Mutations in a minibinder designed against precorrin-6Y C5,15-methyltransferase

The starting design was an 81-residue minibinder whose second and third helices lay against a patch of helices and loops on a bacterial precorrin-6Y C5,15-methyltransferase. Every structure and binding outcome described here was computed, and none was measured.

Target sequence: MPSAHDAPSVSDASVSDTAAPVAAATSPGASTPGTPASDDWGLTPGLPEEAYEHDGQITKREVRAVTLALLAPRPGELLWDVGGGSGSIGIEWLRAHESCRAVTVEPRADRAERITRNAATLGAPGLEVVVGRAPEALDGLPTPDAVFVGGGLTAPGLLDLCLAALRPGGRIVANAVTHETEALLLAAHRRHGGFLGRIAVERVGHIGGFTAWTPSRAITTWSATIGS

Starting binder sequence: SDADRRLRRALRRALRRRIREIREDPVLFDEDFIVTAELTRRAIRRGRLELARRLARMLAAGMKEKREEAAAEADGDEDDQ

On binder helix 2, E31 and V35 rested on target P156, while L39 lay against target P135, G157 and L161. Binder D32 hydrogen-bonded to the backbone of target G157, T36 hydrogen-bonded to target D160, and R46 formed a salt bridge with target D139. On helix 3, binder L51, L55 and M58 covered the target helix spanning D160 to A165. Binder R54 hydrogen-bonded to the backbone at the end of that helix, and E65 paired with target R191.

All mutations were in the binder, and each mutant was built on and compared with the incumbent, the best design up to that point.

1. D32G+R54A rendered the binder less potent in the prediction. G32 lost the aspartate's hydrogen bond to target G157 and only grazed P156. In helix 3, A54 still rested on target A164 but lacked the arginine's hydrogen bonds to the A164 and L166 backbone. Packing of binder L39 on target P135 and of binder R46 on target D139 also lapsed. Losing backbone anchors probably contributed, although the cost could not be divided between the mutations.

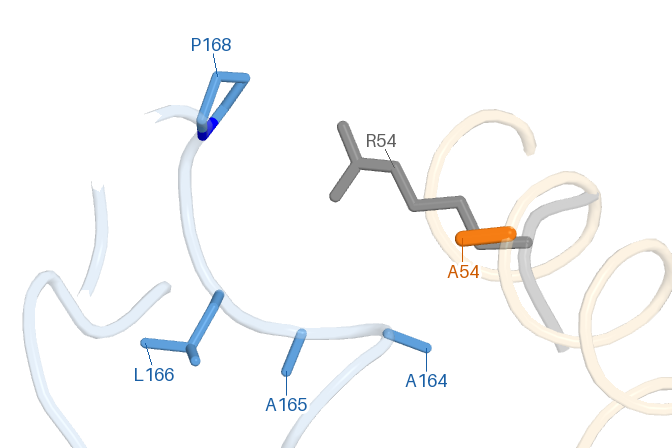
R54A near target A164, A165 and L166, with the old side chain gray, the new one orange and target residues blue. Only one of the repeated predictions is pictured each time, with dashes for its possible hydrogen bonds; the discussion ignores those that don't recur across predictions.

2. Predicted affinity following R48Y turned out far lower. R48, in the binder loop between helices 2 and 3, had only brushed target G140 and L141, yet the tyrosine mutant could not be placed reliably on the target. Those faint contacts did not explain so large a loss.

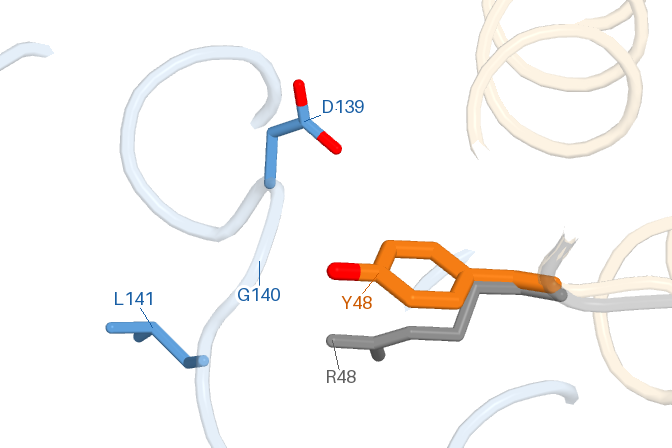
R48Y beside target D139, G140 and L141.

3. L51A+R54W amounted to a large predicted setback. Binder L51 had lain against target A164 and A165, next to the backbone hydrogen bonds made by R54, and the mutant had no dependable binding position. Alanine offers less nonpolar surface than leucine, and tryptophan is a bulky, poor substitute for arginine's several hydrogen-bond donors. Either change, or both, could have been responsible.

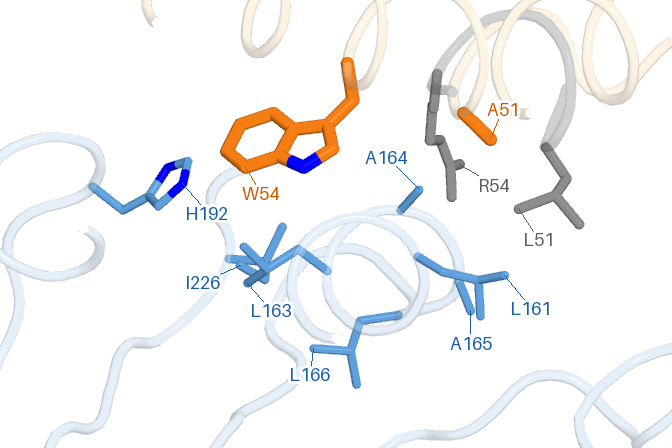
L51A+R54W with target L161, L163, A164, A165 and L166.

4. With R54L made alone, binding was likely to be far poorer. No trustworthy arrangement of the complex emerged. A leucine side chain cannot hydrogen-bond to the backbone of target A164 and L166, which suggested that the exposed carbonyls at this helix end favor a donor such as arginine. The contacts left unexplained why the earlier mutant carrying alanine here had suffered less.

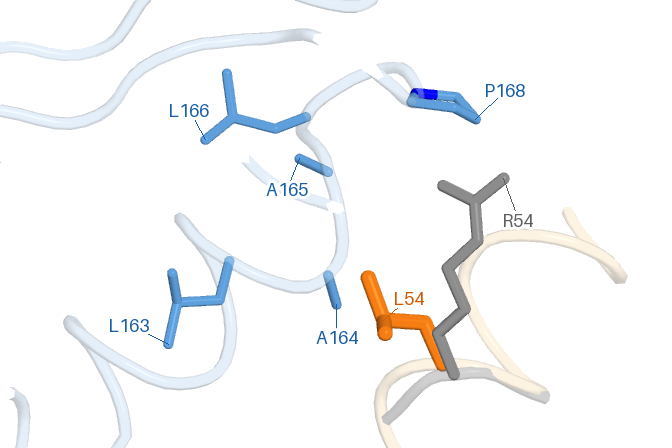
R54L laid onto the earlier design's pose, near target A164, A165 and L166.

5. Following T36M, the target was expected to be bound worse than by the incumbent. The threonine in helix 2 had hydrogen-bonded to target D160, whereas methionine merely leaned on it. Binder D32 also lost its bond to target G157, and binder L39 its packing on target P135. The target carboxylate was probably better served by a small hydroxyl partner than by a long nonpolar one.

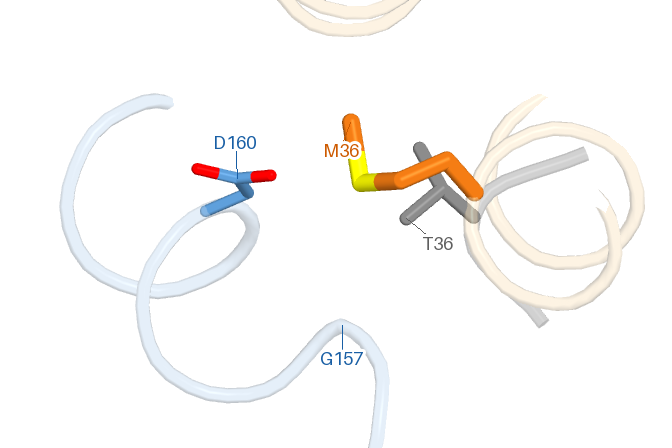
T36M with target G157 and D160.

6. When V35G was modelled, it came out ahead of the starting design and became the incumbent. The valine in helix 2 had pressed on target P156, while glycine only skimmed P156 and G157. Packing of binder E31 on target P156 and of binder L51 on target A165 was lost too, so the contacts did not explain the gain. Removing the branched side chain may have given the target loop more room.

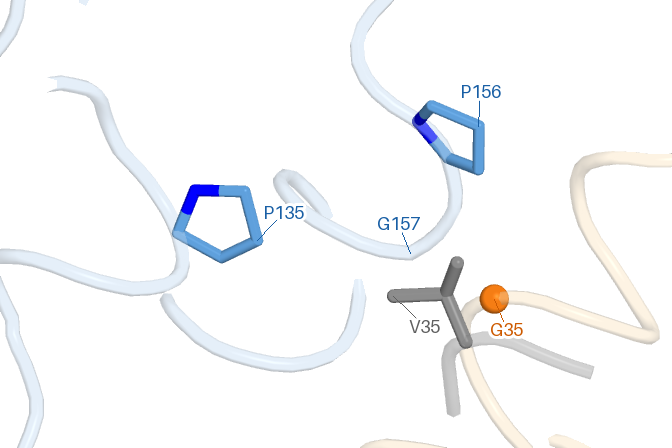
V35G with target P135, P156 and G157.

7. E31A left the binder's predicted potency about the same. In this background, glutamate and alanine alike made only glancing contact with target P156, so shortening this helix 2 side chain presumably sacrificed little. Binder L51 regained its packing on target A165 without evident benefit, and the mutation was not kept.

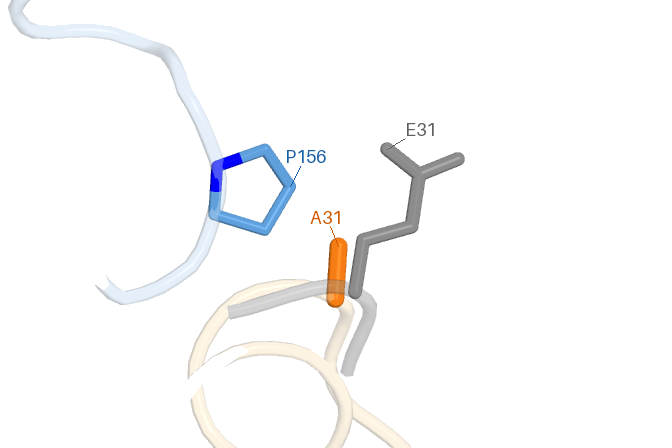
E31A beside target P156.

8. Computed affinity following R48Y, now on the V35G background, turned out far lower. In this incumbent, binder R48 formed a salt bridge with D139 in a target loop, and with tyrosine the binder again found no reliable placement. A neutral aromatic ring cannot replace that charge pairing. Both results at this position were consistent with a need for positive charge near target D139, although the bridge had been absent from the starting model.

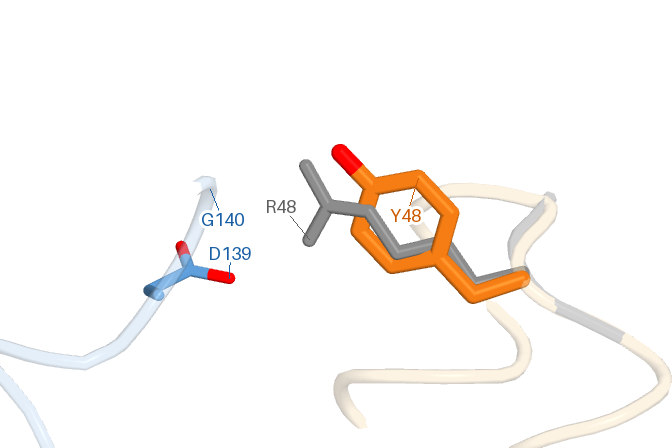
R48Y laid onto the earlier design's pose, near target D139 and G140.

9. D32H was a predicted improvement and joined V35G in the incumbent. The aspartate in helix 2 had hydrogen-bonded to the backbone of target G157, but it also sat close to the like charge of target D160. Histidine instead settled against target T154, P156 and L184. Relief of the repulsion and the broader contact offered by the ring were both plausible reasons for the gain.

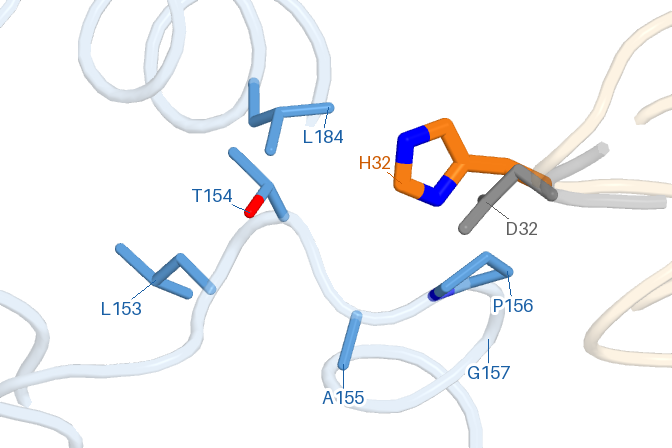
D32H with target T154, P156, G157 and L184.

10. With G62D made, binding was likely to be poorer. The glycine in helix 3 had scarcely reached target R191. Aspartate lay against that arginine and formed a salt bridge with it, but also brought a negative charge close to target D160. Repulsion, perhaps with the cost of stripping water from a carboxylate, appeared to outweigh the new bridge, and glycine was retained.

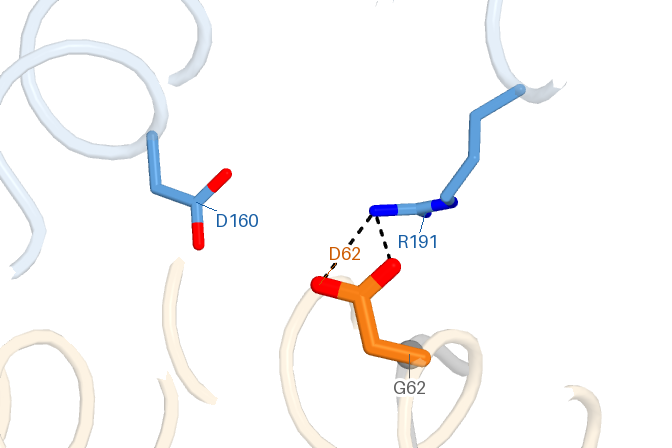
G62D with target D160 and R191.

11. Following M58L+K64E, the target was predicted to be bound better than by the incumbent, and both helix 3 mutations were carried forward. L58 covered the same target residues as methionine had, namely D160, L163 and A164, and position 64 had no persistent target contact before or after. The contacts therefore did not explain the gain. The less flexible leucine or the altered surface charge might have helped, but neither mutation was tested alone.

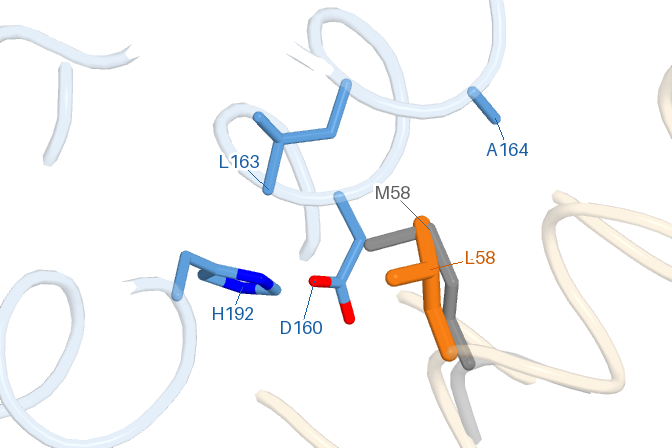
M58L with target D160, L163, A164 and H192.

12. When L51D was modelled, it came out far behind the incumbent. The leucine in helix 3 had nestled against target L161 and A164, whereas aspartate hardly reached A164. A short, charged side chain was presumably ill suited to this nonpolar patch. A new hydrogen bond from the backbone of binder L58 to target R191, and new packing of binder E65 on target R190, did not compensate.

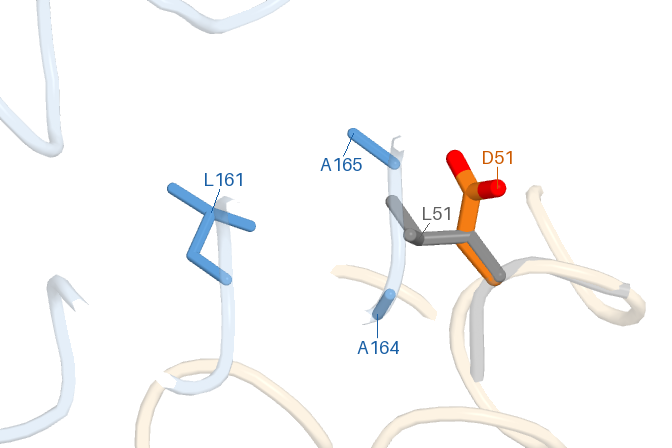
L51D with target L161, A164 and A165.

13. H32M+L58N rendered the binder less potent in the prediction. M32 kept the contacts with target T154, P156 and L184 but lacked the hydrogen bond to the G157 backbone that histidine made in this incumbent. N58 stayed against target D160 and hydrogen-bonded to its backbone, while giving up L163 and A164. The lost bond at position 32 and the lost nonpolar cover at position 58 were both possible causes.

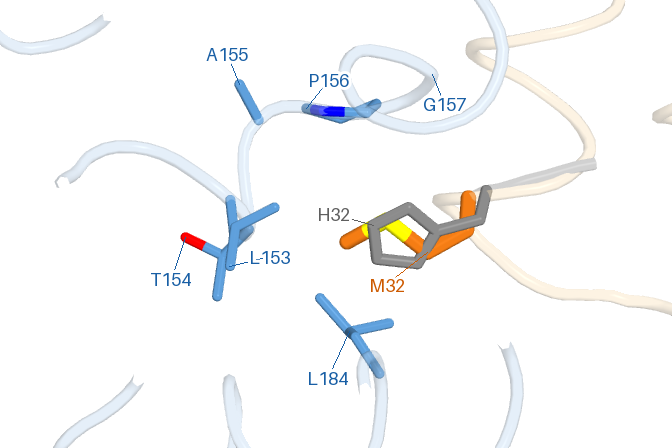
H32M with target T154, P156, G157 and L184.

14. Predicted affinity following E65Q turned out essentially unchanged, and the incumbent stayed. The glutamate in helix 3 had formed salt bridges with target R190 and R191. Glutamine lost these but still lay against R191, which gained a hydrogen bond to the backbone of binder L58. The bridges may have contributed little, as is common for charge pairs exposed to water, or the new bond may have offset their loss.

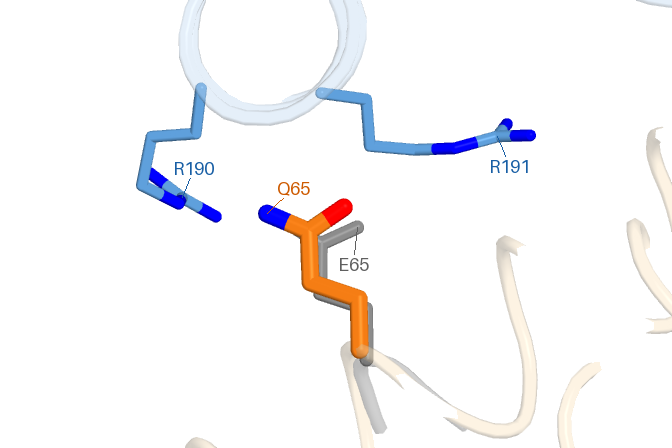
E65Q with target R190 and R191.

15. E31V amounted to a neutral change in the prediction and was not adopted. In this incumbent, binder E31 once more rested on target P156, which valine only grazed. Together with the alanine result, this suggested that the interface depended little on this side chain.

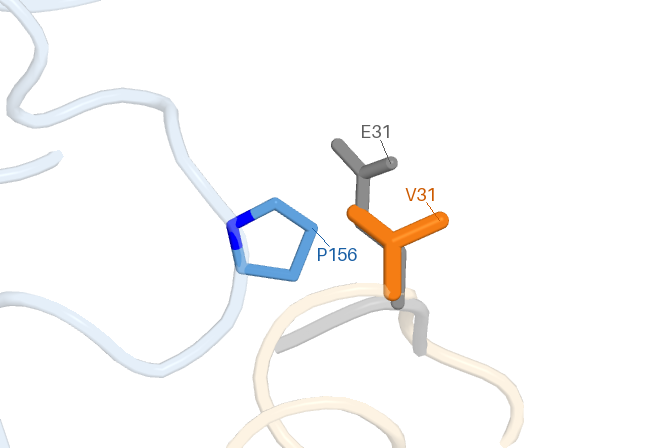
E31V beside target P156.

16. With T36Q made, binding was expected to be far poorer. Glutamine, like threonine, both touched and hydrogen-bonded to target D160. However, binder E31 and H32 lost their packing on target P156, and binder L55 its packing on target D160. As with methionine here, a longer side chain seemed to disturb neighboring contacts, and keeping the hydrogen bond was not enough.

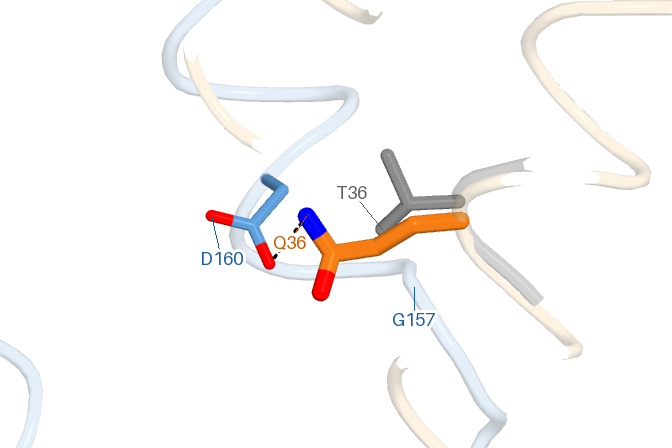
T36Q with target G157 and D160.

The best design overall was V35G+D32H+M58L+K64E. It was predicted to bind far better than the starting design, and its interface was modelled with confidence.

Final binder sequence: SDADRRLRRALRRALRRRIREIREDPVLFDEHFIGTAELTRRAIRRGRLELARRLARLLAAGMEEKREEAAAEADGDEDDQ

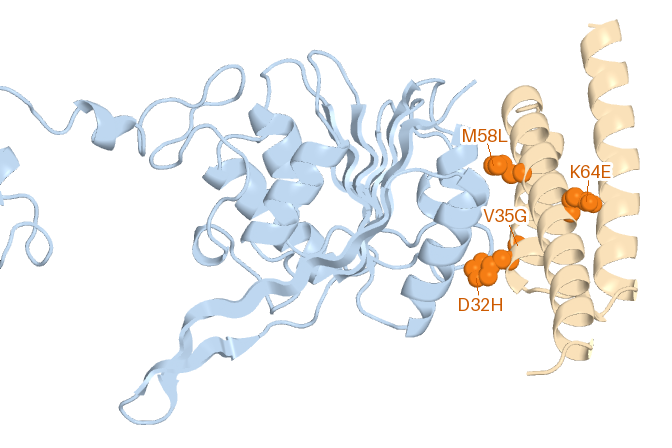
The whole final complex, with the target pale blue, the binder pale orange and the side chains that differ from the start as orange spheres.

The predictions favored a nonpolar center flanked by polar anchors. Binder L51 and L58 covered target L161, L163 and A164, alongside binder L39 and L55, which were never varied. On the flanks, they favored arginine at binder position 48, near target D139, and at position 54, where it could hydrogen-bond to the target backbone at A164. Along helix 2, they preferred histidine at 32 and glycine at 35 against the target loop around P156, and a compact hydrogen-bonding threonine at 36 facing target D160. Binder positions 31 and 65 tolerated the replacements tried.

The predictions argued against acidic side chains near target D160, as at binder positions 32 and 62, and against longer side chains at 36, a carboxylate at 51, or hydrophobic and aromatic replacements for the arginines at 48 and 54.